# Mutating a nanobody against a bacterial Nif11 domain

The surface this nanobody covers on its target, a bacterial Nif11 domain-containing protein, is mostly helical, with a short loop alongside. It mixes hydrophobic side chains with charged ones.

Target sequence: MFMSKASVIDFFRACHSDTKLLEKFEQKNLPEVIFHAKSLGYSFNGEELAEVIGGMETQIITERMGEAIGANSSLWRKMWGKSRLHYVVEELFQAFSEAELKQFLN

Starting nanobody: QVQLVESGGGLVQAGGSLRLSCAASGSIKYAIILGWYRQAPGKQRELVAAITFDGLIKYADSVKGRFTLSRDNAKNTVYLQMNSLKPEDTAVYYCNVFRRRDYWGQGTQVTVSS

Predicted starting complex, target first:
């Protein structure tokens, strides 16, 4: 099992495909998301999660608003457990094609 | 698919106030970005104010302290309160919602006379 940004993408894909899985994870804080995703075979750390989300947000938000966004900012950390994962999986992740998602695998 | 309809534009004297509203035909709760742009004659469209899902708000420097962006998710409506208006605020104001793709309103004219 590799810890990787690819595992983050796979986890988001799984949550999109399985609404019960997404519902279970929506209530979890960030450490809980990482721990329980690993138990399901999706191995990633907080930095990898933050870098994938941050990459997606930067591409959309910075282009339109001119603001640099830190993926580990205290603002978005406060949103975990308040439907943050739903937003990430159903809105942010869905804004990119499978080909476009490859850019976030560095 | 989201349709956006702006209202509240008009003619106002310098120093006055207007409140723009943007009614969305669908939910704006999970919009990645929502806000207002404007375009004056002969100029490029510019950001006025926007807010992200996580609550990051950006105002154009020229409007900071005078304009306030707000939202009412229950009514699927975005507001722009414009105070201390100046002639240079004269423009067509466009509502924008980014939710997987961009959606734009038709625009509402704001004219500020001296």
């Amino acid at each position: 099992m590799f810890m990787s940004k690819a595992s983050v993408i796979d986890f988001f894909r799984a949550c999109h495909s399985d609404t019960k899985l997404l519902e279970k994870f929506e209530q979890k804080n960030l450490p809980e998301v990482i721990f329980h995703a690993k138990s399901l075979g999706y191995s990633f750390n907080g930095e990898e999660l933050a870098e994938v989300i941050g990459g997606m947000e930067t591409q959309i938000i910075t282009e339109r608003m001119g603001e640099a966004i830190g993926a580990n900012s205290s603002l978005w950390r406060k949103m975990w457990g308040k439907s943050r994962l739903h937003y990430v999986v159903e809105e942010l992740f869905q804004a990119f094609s499978e080909a476009e998602l490859k850019q976030f695998l560095n | 698919q989201v349709q956006l309809v702006e209202s509240g534009g008009g003619l106002v004297q310098a120093g006055g106030s207007l409140r723009l509203s943007c009614a969305a035909s669908g939910s704006i709760k999970y919009a990645i970005i929502l806000g207002w742009y404007r375009q004056a004659p002969g100029k490029q469209r510019e950001l006025v104010a926007a807010i992200t899902f996580d609550g990051l708000i950006k105002y154009a420097d020229s409007v900071k302290g005078r304009f306030t962006l707000s939202r009412d998710n229950a009514k699927n409506t975005v507001y722009l309160q414009m105070n201390s208006l100046k002639p240079e605020d004269t423009a067509v104001y466009y509502c924008n919602v980014f939710r997987r793709r961009d959606y734009w309103g038709q625009g509402t004219q704001v004219t500020v006379s001296s």

Numbering runs sequentially along each chain, not by an antibody scheme. The target presents Ile60, Ile61, Met65, Tyr87 and Leu92 among Arg64, Arg84, Glu57, Glu67 and Glu91. The nanobody meets them with its three binding loops, CDR1 to CDR3, and part of its framework.

Every structure and binding outcome here is a computational prediction, not a measurement. Each trial mutates the parent, meaning the best design so far.

## Trial 1: Y30M/F53N/R100Y

What happens with one mutation in each loop?

Result: Computed binding falls sharply, and the variant has no reliable placement. In the parent, binder Tyr30 and Phe53 both lie against target Tyr87, while binder Arg100 forms a salt bridge with target Glu91. Two rings and a charge disappear together, so the blame cannot be divided.

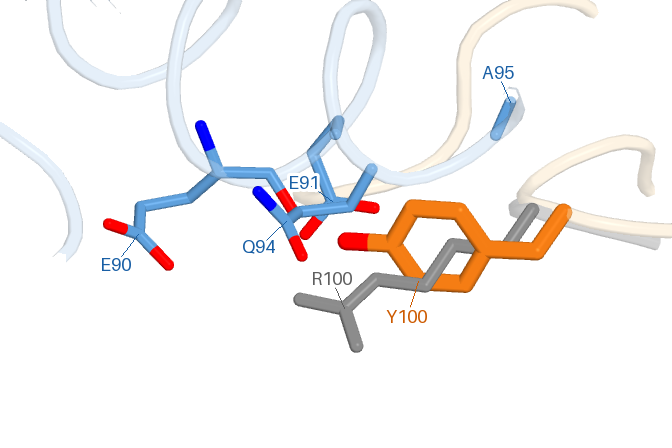
R100Y overlaid on the parent's pose near target Glu90, Glu91 and Gln94, with the old side chain gray, the new one orange and target residues blue. The close-ups each come from a single predicted structure, whose polar contacts are dashed; some don't hold up in repeat predictions, and the text doesn't count them.

## Trial 2: L56F

How does an aromatic ring fare at this CDR2 position?

Result: Computed binding holds level, and the parent stays. Binder Leu56 touches target Glu67, whereas Phe56 rests against Met65 and Ile69. Hydrophobic neighbors suit a ring, but the exchange brings no net benefit.

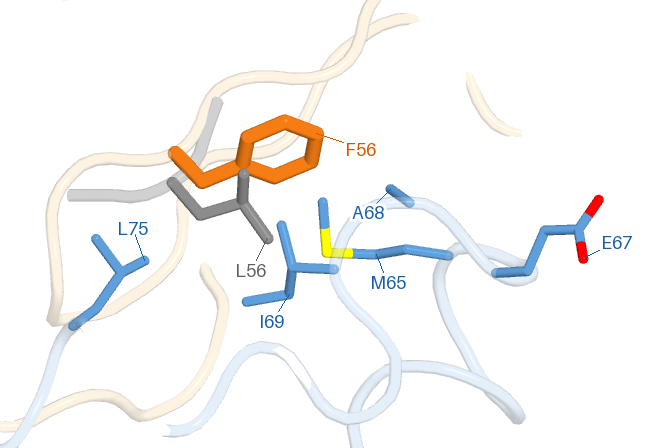
L56F with target Met65, Glu67 and Ile69.

## Trial 3: Y30L/I32W/D102E

What about reshaping CDR1 while lengthening an acid in CDR3?

Result: Computed binding drops steeply, leaving no dependable pose. Binder Ile32 normally nestles among target Ile60, Tyr87, Glu91 and Leu92, where tryptophan may be too bulky. Losing the Tyr30 ring could also matter, as could altering Asp102, which pairs with target Arg64.

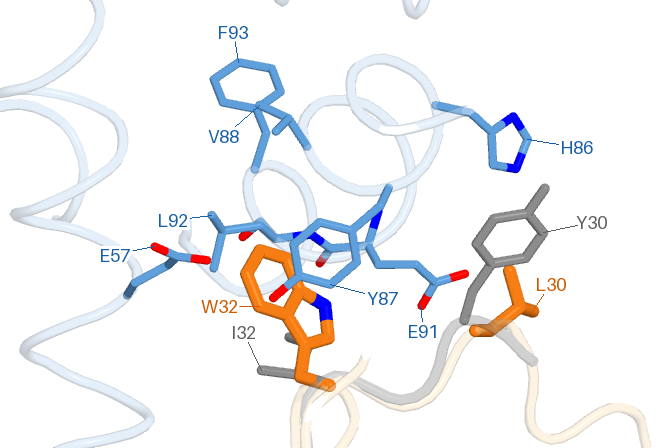
I32W/Y30L overlaid on the parent's pose near target His86, Tyr87 and Leu92.

## Trial 4: R100W

What does tryptophan do in place of this CDR3 arginine?

Result: This mutation alone sends computed binding far down, and the complex becomes uncertain. Binder Arg100 pairs with target Glu91, hydrogen-bonds to the Glu90 backbone and touches Gln94. A rigid, neutral ring probably suits this acidic patch less than a flexible, positive chain.

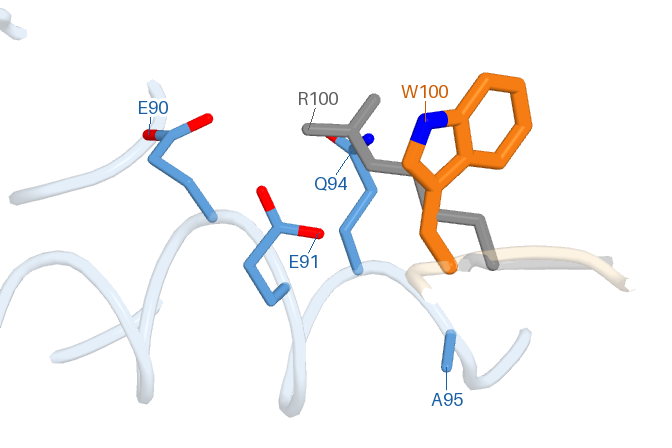
R100W with target Glu90, Glu91 and Gln94.

## Trial 5: I32N/T52S/F53P

How do these replacements in CDR1 and CDR2 fare?

Result: Computed binding goes down a long way, with no trustworthy pose. Asn32 brings polarity to a largely hydrophobic site, Ser52 trims a binder side chain touching target Ile61 and Met65, and Pro53 removes the ring beside target Tyr87. Any of them could contribute.

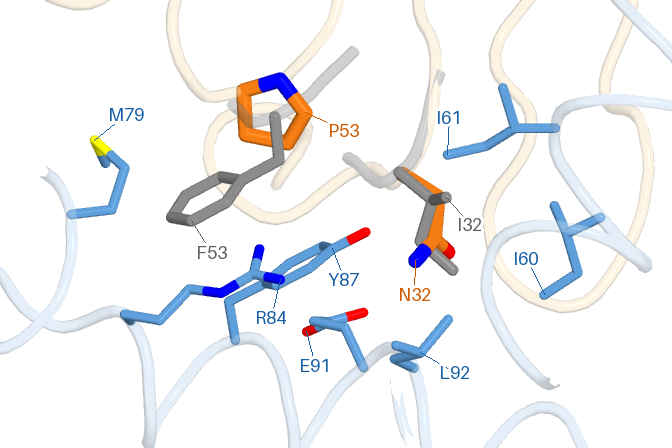
I32N/F53P overlaid on the parent's pose near target Ile60, Tyr87 and Leu92.

## Trial 6: D54Y/L56F/R99L

What if two charges give way to neutral residues, alongside a ring at 56?

Result: There is little change in computed binding, so the parent stays. Binder Tyr54 keeps contact with target Leu75 but gives up the salt bridge to Arg84. Binder Leu99 only grazes target Glu91, with which Arg99 paired, and Phe56 again meets target Met65 and Ile69.

Both lost bridges seem dispensable in this combination, perhaps offset by a new one between binder Arg100 and target Glu90.

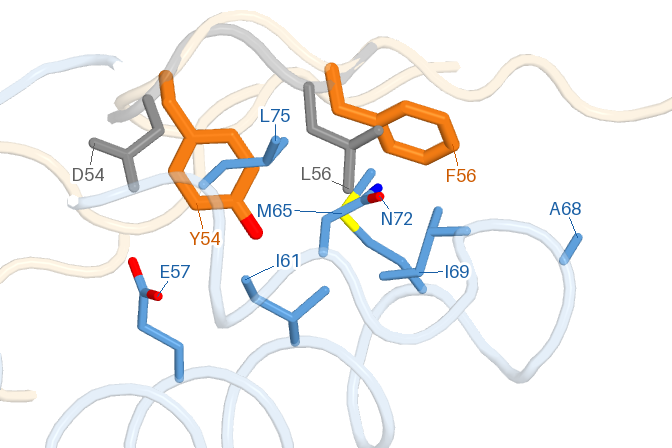
D54Y/L56F with target Glu57, Met65, Ile69 and Leu75.

## Trial 7: T52V

What follows from swapping a hydroxyl for a methyl in CDR2?

Result: Computed binding goes down. Binder Val52 keeps threonine's contacts with target Ile61 and Met65 and adds Leu75. The contacts do not explain the decline, a reminder that touching more residues need not help.

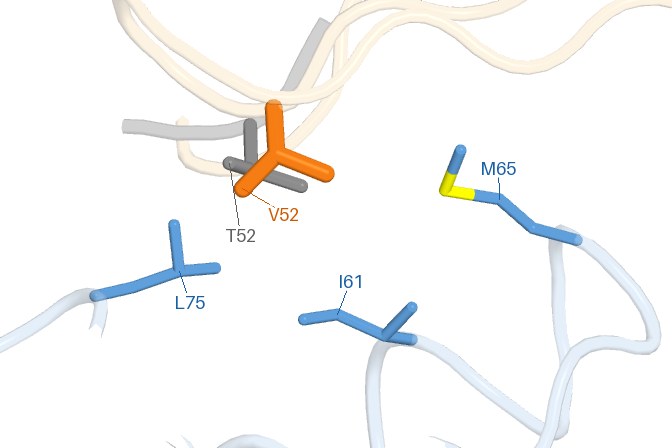
T52V with target Ile61, Met65 and Leu75.

## Trial 8: F98L/R99M/R100S

How does CDR3 respond to three consecutive mutations?

Result: A large fall in computed binding comes with an unresolved pose. The binder loses the Phe98 ring beside target Ile60 and Arg64, along with both arginines that pair with target Glu91. Stripping that charge is a plausible cause, though it is not isolated here.

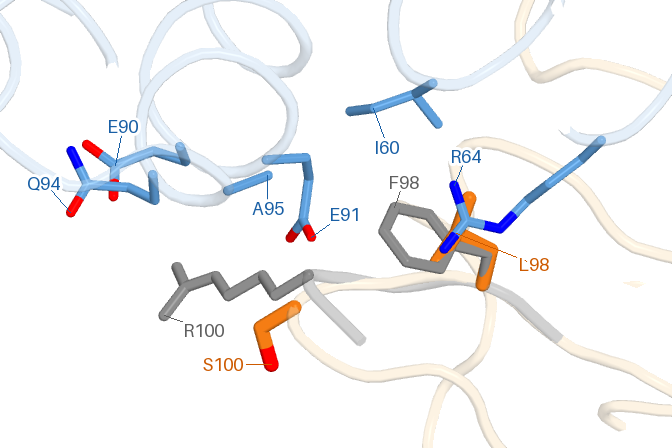
R100S/F98L overlaid on the parent's pose near target Ile60, Arg64 and Glu91.

## Trial 9: D54I/L56D/D102E

What if an acid shifts along CDR2 and another lengthens in CDR3?

Result: Computed binding declines. Binder Ile54 touches target Leu75 and Trp76 but cannot pair with Arg84. Binder Asp56 only brushes Leu75, and leucine's contact with target Glu67 is gone, possibly because two acids repel. Binder Glu102 preserves the bridge to target Arg64, making the CDR2 pair the likelier suspects.

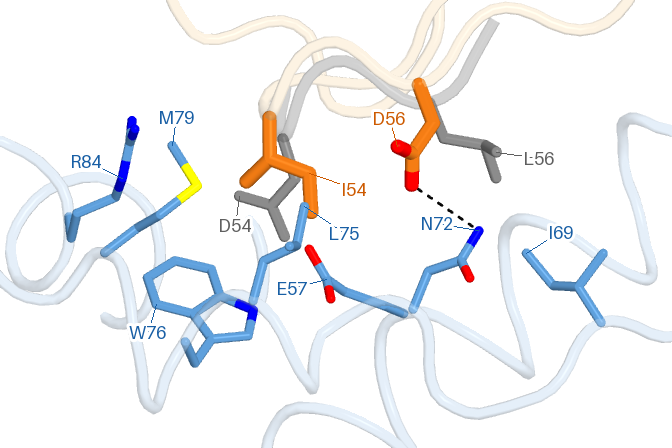
D54I/L56D with target Leu75, Trp76 and Arg84.

## Trial 10: I32L/L56Q/F98N

What comes of one isomer swap and two polar amides?

Result: Computed binding is much lower, and no pose is credible. Binder residues 32 and 98 both touch target Ile60 in the parent, so leucine's different branching and asparagine's small polar group may disturb the same patch. The part played by Gln56 is unknown.

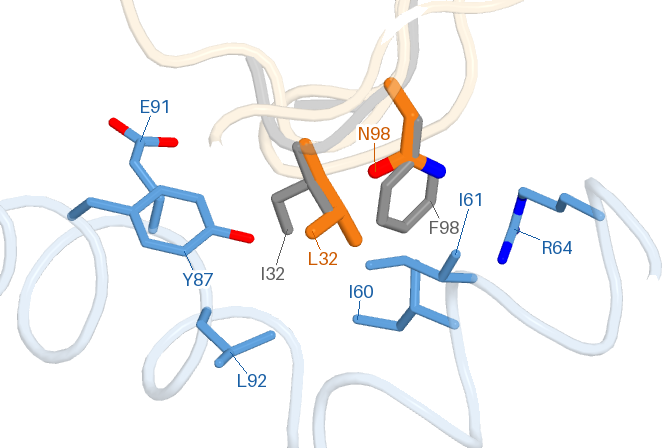
I32L/F98N overlaid on the parent's pose near target Ile60, Arg64 and Leu92.

## Trial 11: D54Y

What does this CDR2 tyrosine do alone?

Result: Computed binding is essentially unchanged, and the parent stays. Binder Asp54 pairs with target Arg84 but sits near the like-charged Glu57. Tyr54 instead hydrogen-bonds to Glu57 and lies against Leu75, Met79, Arg84 and Tyr87. The new contacts and relieved repulsion appear to balance the lost bridge.

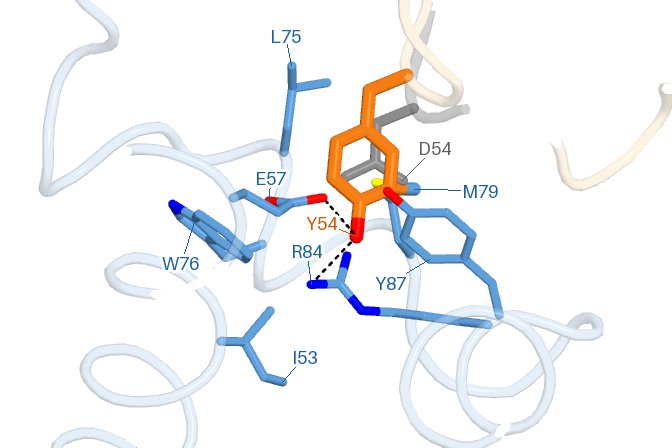
D54Y with target Glu57, Leu75, Met79, Arg84 and Tyr87.

## Trial 12: I32L/D54L/R99E

How do two leucines and a charge reversal fare?

Result: Down goes computed binding, by a wide margin, and the placement is unreliable. Glu99 puts a binder acid where arginine paired with target Glu91, which may be harsher than merely removing the charge. Leu32 also reshapes a hydrophobic contact and Leu54 forfeits the bridge to target Arg84, so the cause stays open.

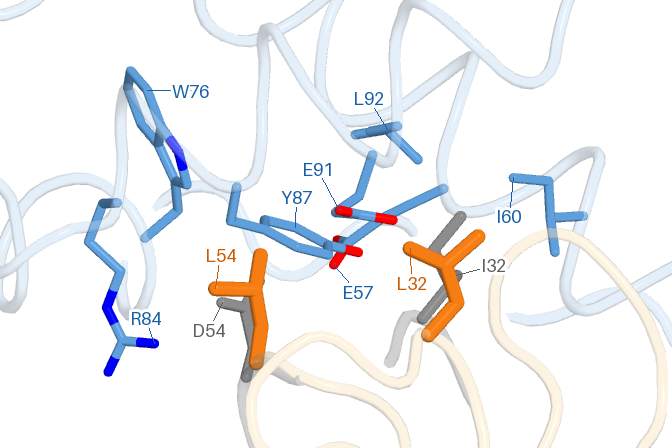
D54L/I32L with target Ile60, Arg84 and Leu92.

## Trial 13: F53Y

What does adding a hydroxyl to this CDR2 ring do?

Result: Computed binding stays about the same, and the mutation is not kept. Binder Tyr53 rests against target Tyr87 just as phenylalanine does. The shared ring seems to supply the contact, with little added by the hydroxyl.

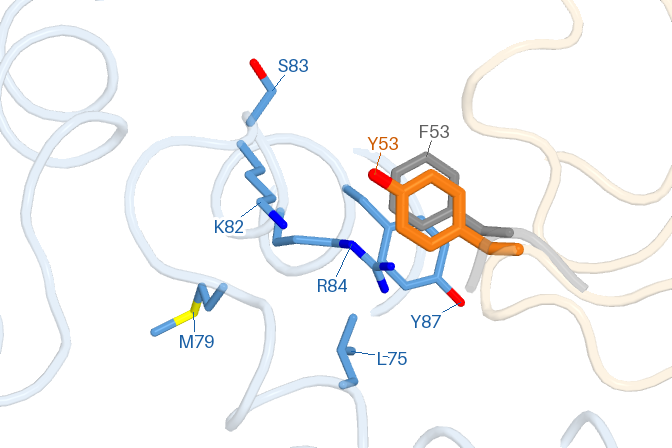
F53Y with target Arg84 and Tyr87.

## Trial 14: F98R

What happens when a CDR3 ring becomes a positive side chain?

Result: Computed binding goes up, and this variant becomes the parent. Binder Arg98 still touches target Ile60, although its charge lies near Arg64, which would ordinarily be unfavorable.

The benefit may come from rearranged neighbors. Binder Asn96 gains a hydrogen bond to target Arg64. Binder Arg100 trades its Glu91 salt bridge and Glu90 hydrogen bond for close contact and a backbone hydrogen bond with target Glu91.

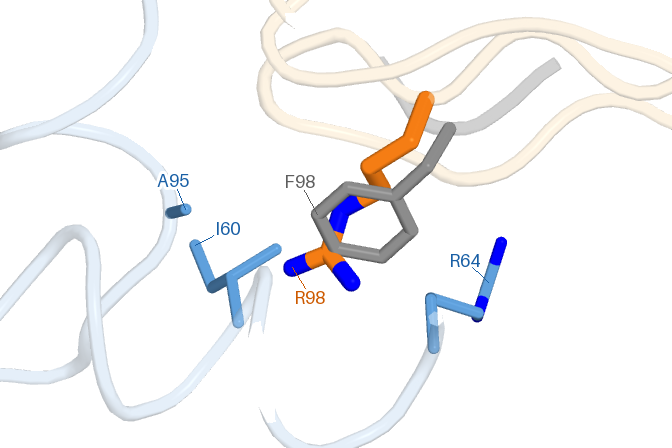
F98R with target Ile60, Arg64 and Ala95.

## Trial 15: Y30P

How does proline fare in CDR1?

Result: Computed binding plunges, with no convincing pose. In the new parent, binder Tyr30 spans target Ser83, His86, Tyr87 and Glu91. Proline cannot cover that area and may also distort the loop.

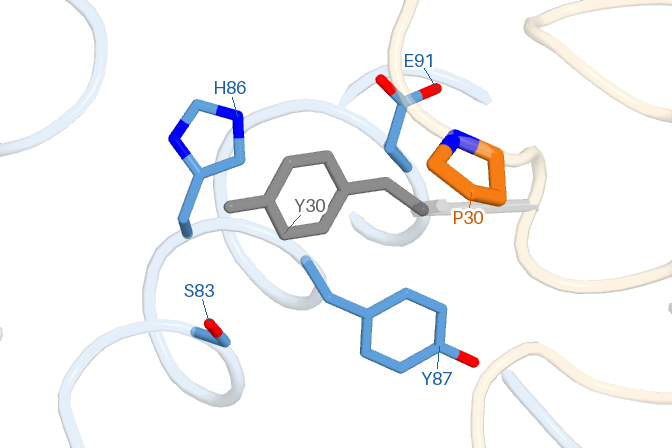
Y30P overlaid on the parent's pose near target Ser83, His86, Tyr87 and Glu91.

## Trial 16: Y30S/D54E/R98N

What about two shorter side chains and one longer acid?

Result: The variant loses heavily in computed binding and cannot be placed reliably. Ser30 removes the binder's ring, and Asn98 has less reach toward target Ile60. Glu54 keeps the charge with which Asp54 pairs to target Arg84, but its own effect is hidden by the others.

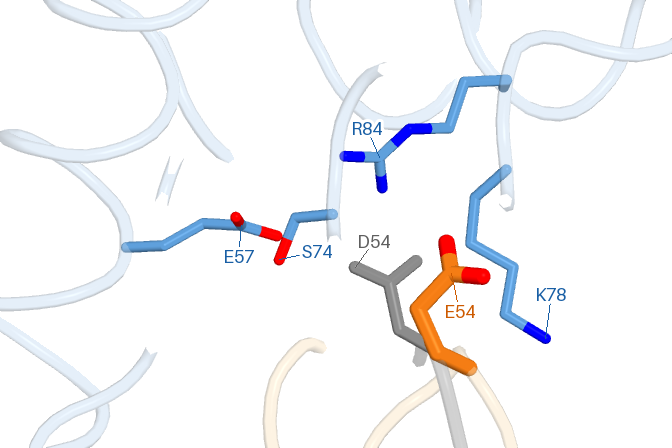
D54E overlaid on the parent's pose near target Glu57, Lys78 and Arg84.

## Trial 17: Y30H/F53Y/R98K

What do three chemically conservative mutations add up to?

Result: Computed binding sinks far below the parent's, and the pose is uncertain. Tyr53 was neutral earlier, so suspicion falls on binder His30, a smaller ring facing target His86 and Tyr87, or Lys98 beside target Ile60. Neither is tested alone.

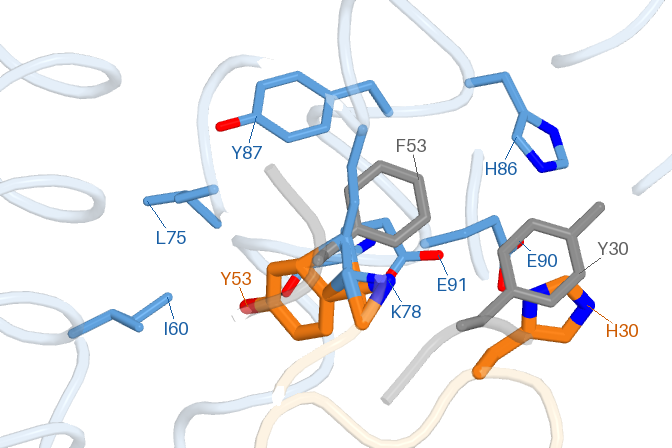
F53Y/Y30H with target His86, Tyr87 and Glu91.

## Trial 18: D54E/N96E/R100K

What if two charge-preserving swaps accompany a new CDR3 acid?

Result: Computed binding rises, and all three mutations join F98R in the parent. Binder Glu96 turns asparagine's hydrogen bond with target Arg64 into a salt bridge and may also ease the repulsion from binder Arg98.

Binder Glu54 keeps the bridge to target Arg84 and exchanges contact with Lys78 for Leu75. Binder Lys100 retains arginine's contacts with target Glu91, Gln94 and Ala95. The new bridge is an attractive explanation, but no single mutation can claim the gain.

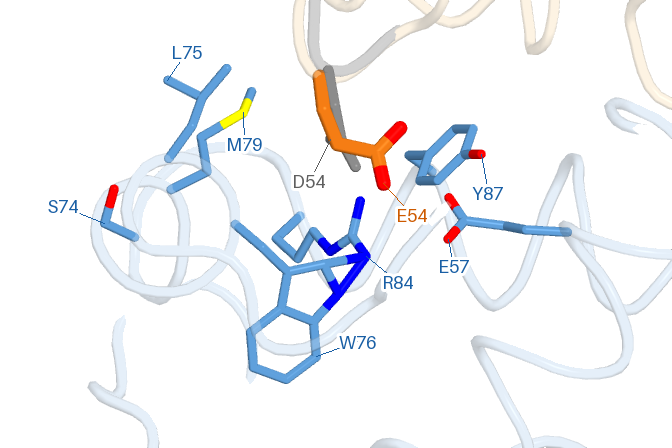
D54E with target Glu57, Leu75 and Arg84.

## Trial 19: Y30S

What does serine alone do at this CDR1 position?

Result: Computed binding goes sharply down, and no dependable pose remains. Binder Ser30 offers a hydroxyl but no ring to lay across target Ser83, His86, Tyr87 and Glu91. Together with the proline result, this suggests that tyrosine's broad surface matters.

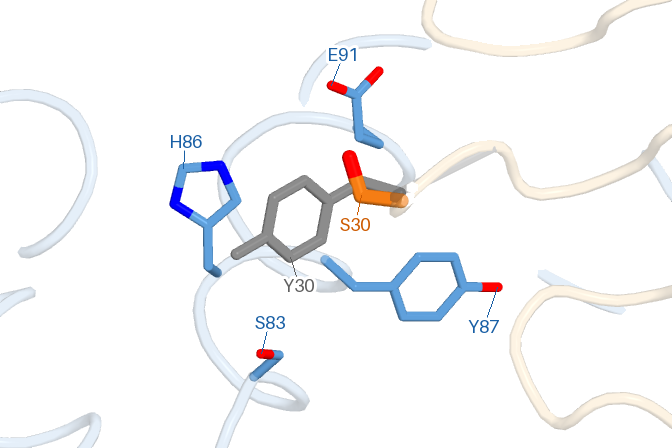
Y30S overlaid on the parent's pose near target Ser83, His86, Tyr87 and Glu91.

## The resulting design

The best design comes from trial 18 and carries D54E/N96E/F98R/R100K. Its computed binding is far above that of the start, and its interface is predicted with confidence.

Final nanobody: QVQLVESGGGLVQAGGSLRLSCAASGSIKYAIILGWYRQAPGKQRELVAAITFEGLIKYADSVKGRFTLSRDNAKNTVYLQMNSLKPEDTAVYYCEVRRKRDYWGQGTQVTVSS

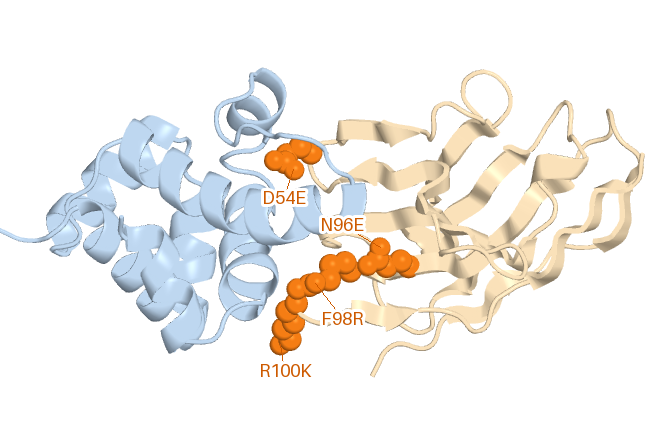
The whole final complex, with the target pale blue, the binder pale orange and side chains that differ from the start as orange spheres.

## What this target wants from a binder

The predictions favor tyrosine at binder position 30, against target His86 and Tyr87, and an aromatic ring at 53. Binder Ile32, Ile33 and Thr52 cover the hydrophobic patch of target Ile60, Ile61, Met65 and Leu92. Every variant altering Ile32 fares badly, though always with other mutations, and Ile33 is untested.

Around that patch, the favored design places binder acids at 96 and 102 against target Arg64, Lys58 against target Glu67, and Arg99 and Lys100 beside target Glu91. Arginine is preferred to phenylalanine at 98. There is some latitude in CDR2, where 54 accepts an acid or tyrosine and 56 accepts leucine or phenylalanine.

The clearest things to avoid are serine or proline at binder position 30, valine at 52 and tryptophan at 100, each of which lowers computed binding on its own.